# Editing a minibinder against Bacillus subtilis acylphosphatase

Target, acylphosphatase: MLQYRIIVDGRVQGVGFRYFVQMEADKRKLAGWVKNRDDGRVEILAEGPENALQSFVEAVKNGSPFSKVTDISVTESRSLEGHHRFSIVYS

Starting minibinder, 84 residues: MSLFEKALKMLEIMVKYKEGLSPEEKKKMQADMYNFKEELEKKVKEKKLTEEDKKKFRKVFRKYFPDDEAAFKKIIAAAEEAMQ

A model of the two together, with the target as the first chain:
């Protein structure tokens, strides 16, 4: 079990991207959250097995309809926050 | 998959994962957004998507997805392309 903190840059806000991220996380039974940042980027915290997290990062890189991912940054940690589900944070 | 089909798939994802609604509100949203999809498809098939139609569609979309106006604009652009 690992934690990934993921920062996504590009055309990723206002285009339904957070809902896409939740779908991909749910498919992989990952826990955590996704939110829009004030700087126009999307921030994701995801917790789960390493192989599921790696697959999730690839899905995020590919993006959703109408999004364009131009950069992605991943920070790995063994420290878990202990989330039980994946949710969209609106604020 | 056509741009319009991609737009409708994106809309389905947004509806499925919309949170923060009571069960009653979610049923209402699902009904409203199903009608949105069906009416937009009909307008595209008939090649009759007017500015008044777009205003009505925008009002319904913004009710549930106020933070995703760019998604709405892309859905309408995809519909317009499909009518070309």
């Amino acid at each position: 079990m690992l934690q990934y903190r993921i920062i996504v840059d590009g055309r990723v806000q206002g285009v339904g991207f957070r809902y896409f991220v939740q779908m991909e996380a749910d498919k992989r039974k990952l826990a955590g959250w996704v939110k829009n940042r004030d700087d126009g980027r999307v921030e994701i915290l995801a917790e789960g097995p390493e192989n599921a997290l790696q697959s999730f990062v690839e899905a995020v890189k590919n993006g959703s309809p109408f999004s364009k991912v131009t950069d992605i940054s991943v920070t790995e940690s063994r420290s878990l926050e202990g989330h039980h589900r994946f949710s969209i944070v609106y604020s | 998959m056509s741009l319009f089909e991609k737009a409708l798939k994106m809309l389905e994802i947004m509806v499925k994962y919309k949170e923060g609604l009571s069960p009653e509100e979610k049923k209402k949203m699902q009904a409203d957004m199903y009608n949105f999809k069906e009416e937009l498809e009909k307008k595209v098939k008939e090649k009759k998507l007017t500015e008044e139609d777009k205003k009505k569609f925008r009002k319904v979309f913004r009710k549930y997805f106020p933070d995703d106006e760019a998604a709405f604009k892309k859905i309408i652009a995809a519909a317009e392309e499909a009518m070309q």

The site spanned a target loop (Gly14, Val15, Gly16), the helix after it (including Tyr19, Gln22 and Met23), and a second loop carrying Pro65 and Phe66. The binder lay across these with helix 1, while its helix 4 and the preceding loop met the Gly14 end. All structures and outcomes here were computed rather than measured.

## Trial 1: p.Ala7Asn, p.Met14Val, p.Lys74Leu

This combination ranked far worse than the starting design. Binder Ala7 and Lys74 had rested against target Phe66, and binder Met14 against target Gly16 and Tyr19. The edited binder could not be placed reliably, so there were no new contacts to explain the loss.

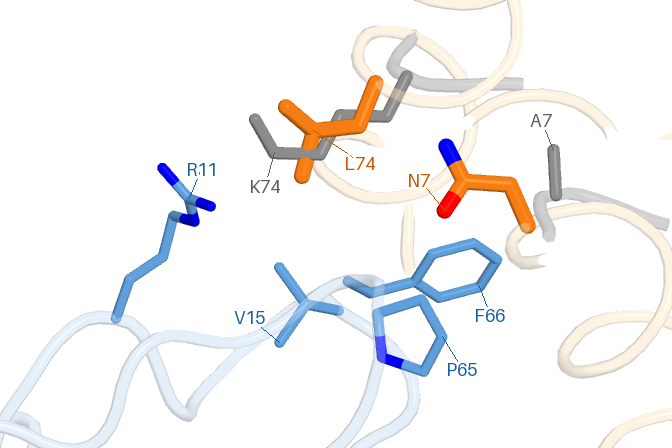
Edits p.Lys74Leu and p.Ala7Asn, with old side chains in gray, new ones in orange, and target Arg11, Val15, Pro65 and Phe66 in blue. Each close-up shows one of several predicted models, with close polar atoms joined by dashes; the text goes by what most predictions agree on, which may be fewer bonds.

## Trial 2: p.Ile13Met, p.Tyr17Thr, p.Asp67His

Predicted binding was greatly reduced. Binder Tyr17 had covered target Tyr19, Gln22 and Met23, whereas the smaller threonine reached only Met23. Binder Met13 added target Phe20 and binder His67 met target Tyr90, but the binder shifted and its Ala71 lost a backbone hydrogen bond to target Gly14. Either loss may have mattered.

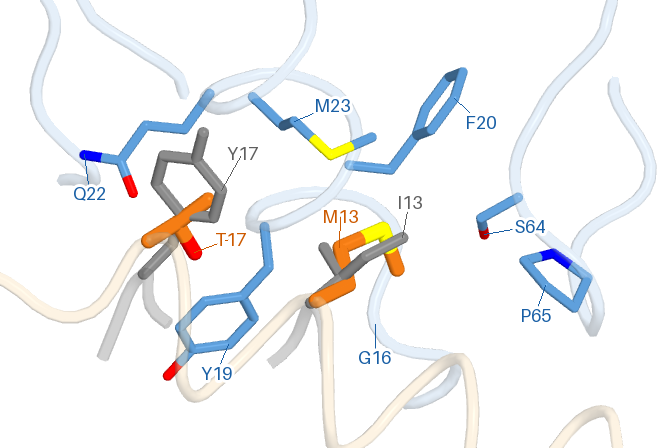
Edits p.Ile13Met and p.Tyr17Thr, with target residues including Tyr19, Phe20, Gln22 and Met23.

## Trial 3: p.Leu3Trp, p.Met14Lys, p.Asp68Gln

The result was a far poorer predicted binder. The original residues had touched target Phe66, Gly16, Tyr19 and Gly14. The binder now docked differently, and none of the replacements held a consistent contact. Placing a charge where binder Met14 had packed was one plausible cause.

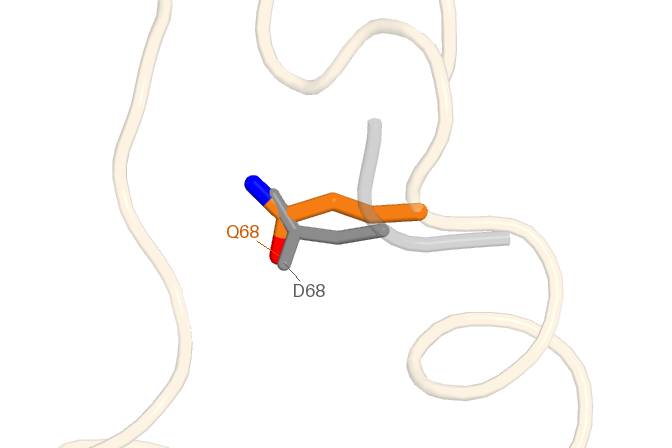
Edit p.Asp68Gln, with the old binder overlaid on the new pose and no target residue near enough to draw.

## Trial 4: p.Lys6Ile, p.Glu19Ser, p.Ala71Thr

These edits ranked worse. Binder Glu19 had formed a salt bridge with target Arg85 and a hydrogen bond to Gln22; the short, neutral serine bonded to target Tyr90 instead. Binder Ile6 settled against target Pro65, and binder Thr71 added hydrogen bonds to the target backbone at Gly14 and Gly16. Those gains apparently did not cover the cost.

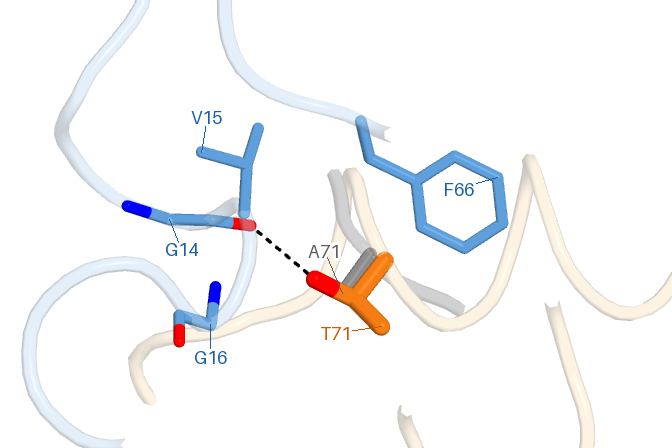
Edit p.Ala71Thr, with target Gly14, Val15, Gly16 and Phe66.

## Trial 5: p.Tyr17Lys, p.Leu49Ser, p.Ala71Glu

The set was computed to be highly unfavorable, leaving the start as the best design so far. No dependable docking emerged. Binder Leu49 had made no regular contact, so likelier causes were removing the binder's Tyr17 ring from the target helix or putting glutamate where its small Ala71 had met target Gly14 and Val15.

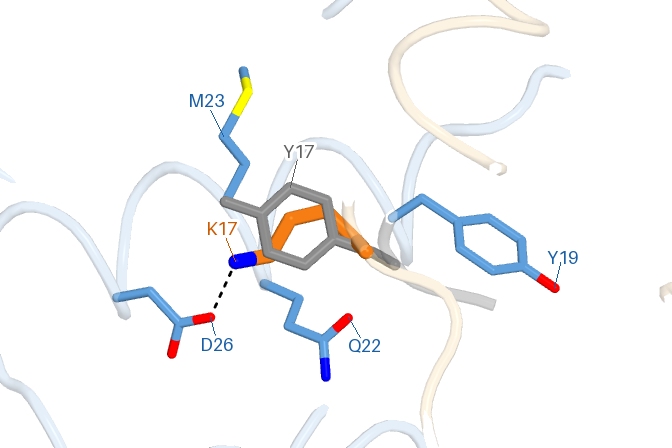
Edit p.Tyr17Lys, with target Tyr19, Gln22, Met23 and Asp26.

## Trial 6: p.Glu38Lys, p.Asp68Glu, p.Ala70Glu

Predicted binding was greatly improved, and all three edits were carried forward. Binder Asp68 had only touched target Gly14. Glutamate, one methylene longer, also lay against target Tyr19, formed a salt bridge with Arg18, and hydrogen-bonded to the backbone of Val15 and Gly16. Backbone amides beside an arginine make a natural site for a carboxylate.

Binder Glu70 gained a backbone hydrogen bond to target Gly14, and binder Asp67 also paired with target Arg18, although binder Tyr17 left target Tyr19. Binder position 38 stayed off the interface. Glu68 looked like the main contributor, but it was never tested alone.

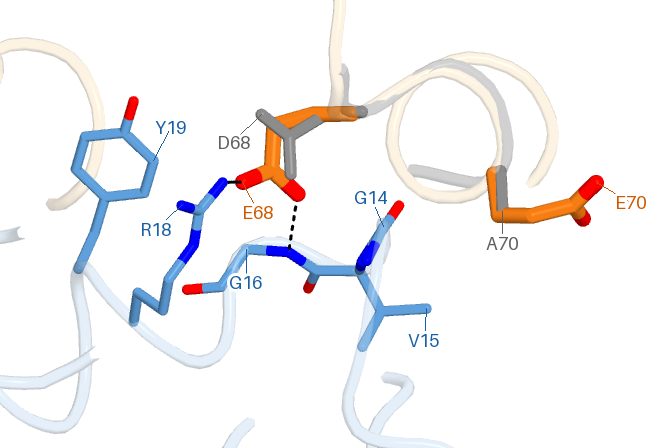
Edits p.Asp68Glu and p.Ala70Glu, with target Gly14, Val15, Gly16, Arg18 and Tyr19.

## Trial 7: p.Met10Leu

This single edit ranked better and was kept. Binder Met10 had touched target Pro65, while leucine contacted target Gly16 and Phe66. Its branched, less flexible side chain probably fitted the space between the two loops more snugly.

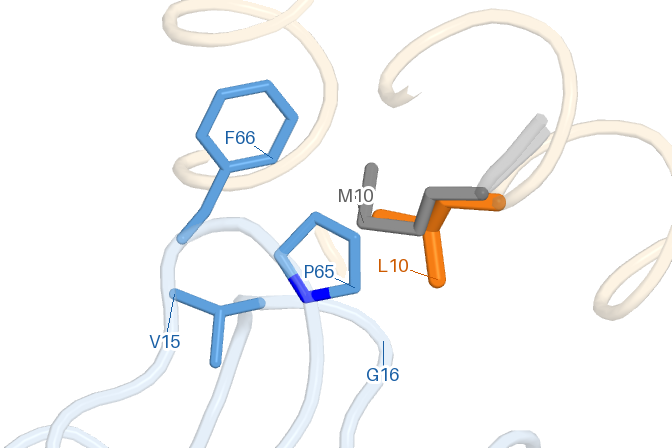
Edit p.Met10Leu, with target Val15, Gly16, Pro65 and Phe66.

## Trial 8: p.Ile13Ser, p.Met14Phe, p.Glu19Trp

This variant was expected to be a much weaker binder than the best design so far. Binder positions 13 and 14 kept their partners, though serine offered target Tyr19 and Met23 less nonpolar surface. Binder Trp19 traded the links to target Gln22 and Arg85 for contact with Tyr90. Thinner packing and the missing salt bridge were both possible causes.

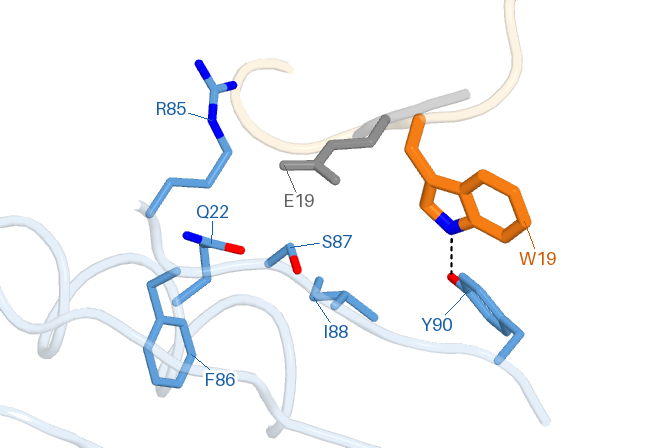
Edit p.Glu19Trp, with target residues including Gln22, Arg85 and Tyr90.

## Trial 9: p.Met14Leu, p.Glu19Asp, p.Glu69His

Predicted binding was essentially unchanged, and the edits were not kept. Binder Leu14 held target Tyr19 but lost Gly16, and binder position 69 remained peripheral. Binder Asp19 exchanged target Gln22 and Arg85 for hydrogen bonds to Tyr90 and the Ile88 backbone. The Arg85 salt bridge therefore seemed replaceable, at least in this combination.

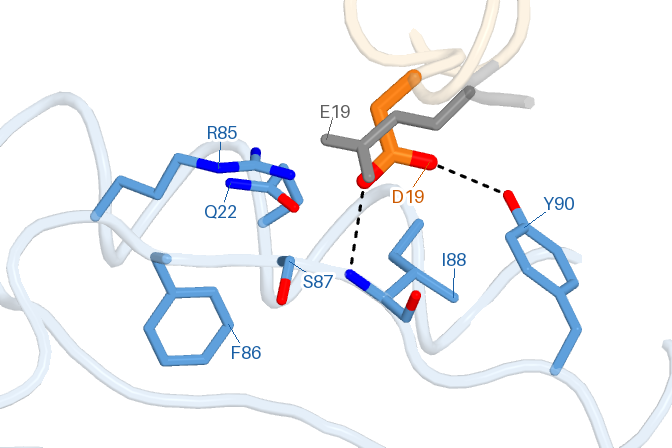
Edit p.Glu19Asp, with target residues including Gln22, Arg85, Ile88 and Tyr90.

## Trial 10: p.Leu10Met, p.Tyr17Leu, p.Glu70Ala

Together these ranked far worse. Binder position 10 moved from target Gly16 and Phe66 to Tyr19 and Phe20, and binder Leu17 gained target Tyr19 but lost Asp26. Binder Ala70 kept its backbone bond to target Gly14 while losing Val15. Two edits reversed earlier accepted changes, so Leu17 could not take all the blame.

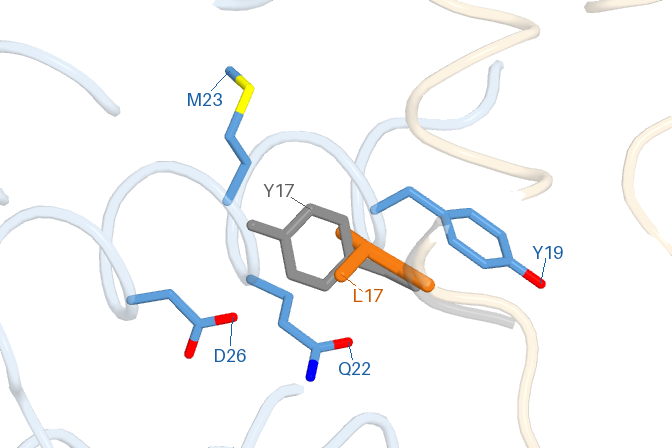
Edit p.Tyr17Leu, with target Tyr19, Gln22, Met23 and Asp26.

## Trial 11: p.Tyr17Met

Methionine gave a poorer predicted binder. Like leucine, it touched target Tyr19, Gln22 and Met23 but missed Asp26. This isolated edit suggested that tyrosine's broad ring and polar tip suited the partly polar helix face, consistent with the losses in sets containing threonine, lysine or leucine here.

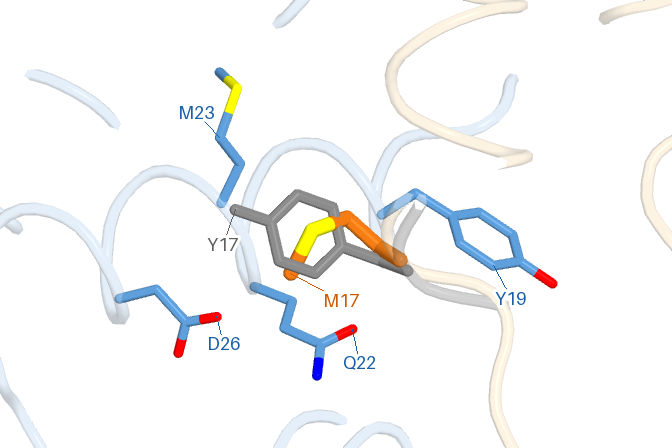
Edit p.Tyr17Met, with target Tyr19, Gln22, Met23 and Asp26.

## Trial 12: p.Leu3Glu, p.Lys63Arg, p.Lys74Met

Predicted binding was reduced. Binder Glu3 only grazed target Phe66, where leucine had packed, and binder position 63 stayed off the interface. Binder Met74 removed a positive charge near target Arg11 and contacted Arg11, Val15 and Phe66. Losing the leucine's hydrophobic cover seemed the likeliest cost.

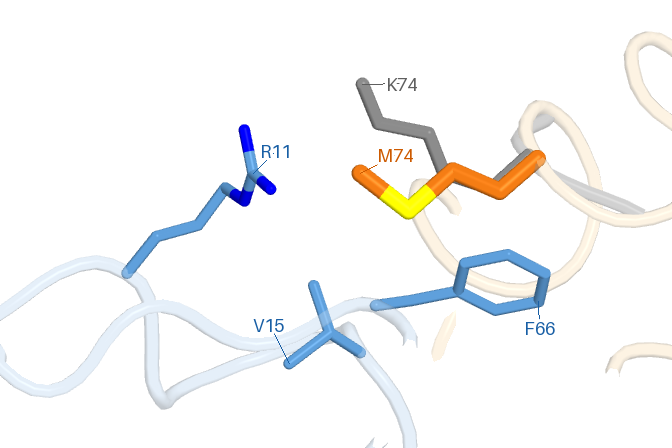
Edit p.Lys74Met, with target Arg11, Val15 and Phe66.

## Trial 13: p.Ala7Gly, p.Lys74Asn, p.Ile75Met

This design ranked slightly better and became the best design so far. Binder Gly7 largely gave up contact with target Phe66, while binder Met75 packed against that ring, which isoleucine had scarcely reached. Binder Asn74 kept its Phe66 contact without lysine's like charge near target Arg11. New packing or reduced repulsion could explain the small gain.

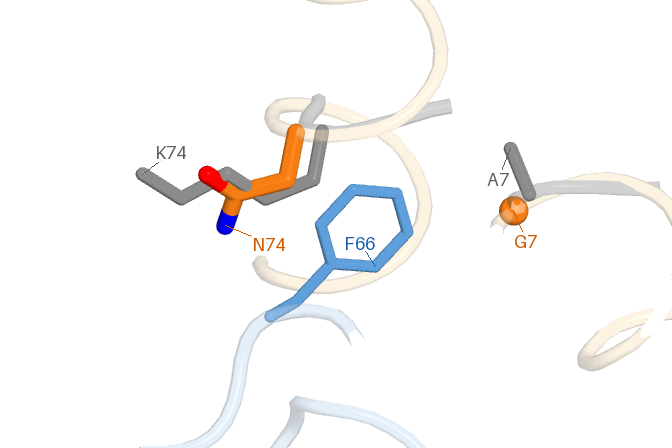
Edits p.Lys74Asn and p.Ala7Gly, with target Phe66.

## Trial 14: p.Asn74Met

The edit ranked about the same, so asparagine stayed. Methionine kept target Phe66 and added Arg11, and binder Glu70 touched target Val15. With binder position 74 already neutral, extra contact brought no clear predicted benefit.

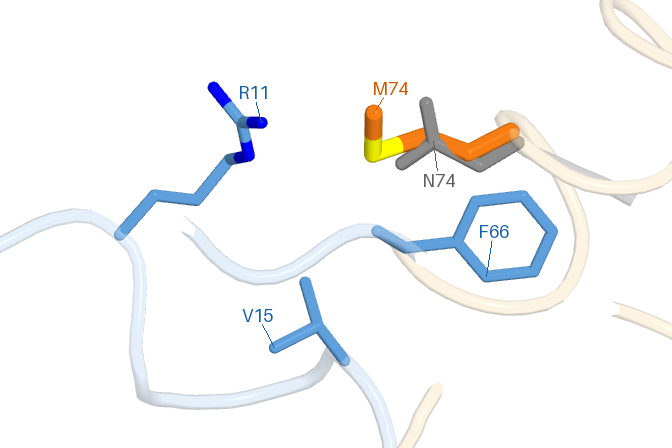
Edit p.Asn74Met, with target Arg11, Val15 and Phe66.

## The final design

The best design overall came from trial 13 and ranked far better than the start, with a confidently predicted interface. It carried p.Ala7Gly, p.Met10Leu, p.Glu38Lys, p.Asp68Glu, p.Ala70Glu, p.Lys74Asn and p.Ile75Met.

Final sequence: MSLFEKGLKLLEIMVKYKEGLSPEEKKKMQADMYNFKKELEKKVKEKKLTEEDKKKFRKVFRKYFPDEEEAFKNMIAAAEEAMQ

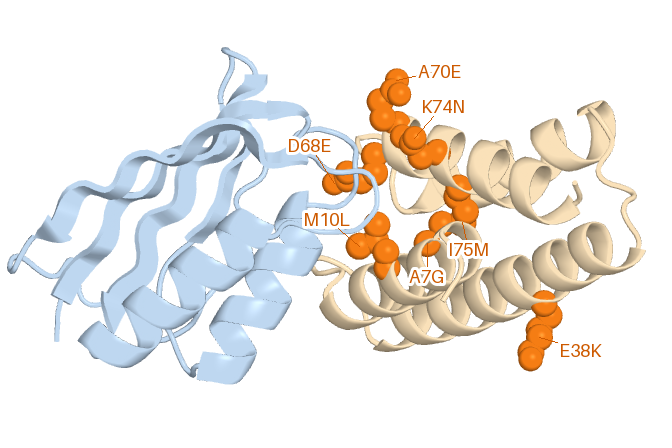
The final complex, with the target in pale blue, the binder in pale orange, and side chains that differ from the start as orange spheres.

## What this target wants from a binder

The predictions favored a carboxylate long enough to reach both target Arg18 and the backbone of Val15 and Gly16. Binder Glu68 supplied it, supported by Asp67 and by backbone hydrogen bonds from Glu70 and Ala71 to target Gly14.

Around target Pro65 and Phe66, they favored nonpolar side chains: binder Leu3, Leu10 and Met75. At binder position 74, near target Arg11, neutral asparagine and methionine did about equally well. Along the target helix, the favored design used binder Ile13, Met14 and Phe65 to cover target Tyr19, and binder Tyr17 to span target Gln22, Met23 and Asp26, with an acidic residue at binder position 19.

Single edits gave the firmest guidance, favoring leucine over methionine at binder position 10 and tyrosine over methionine at 17. More tentatively, since those edits came in groups, the predictions disfavored charges at binder positions 3, 14, 17 and 71, a small polar residue at 13, and loss of the acid at 19.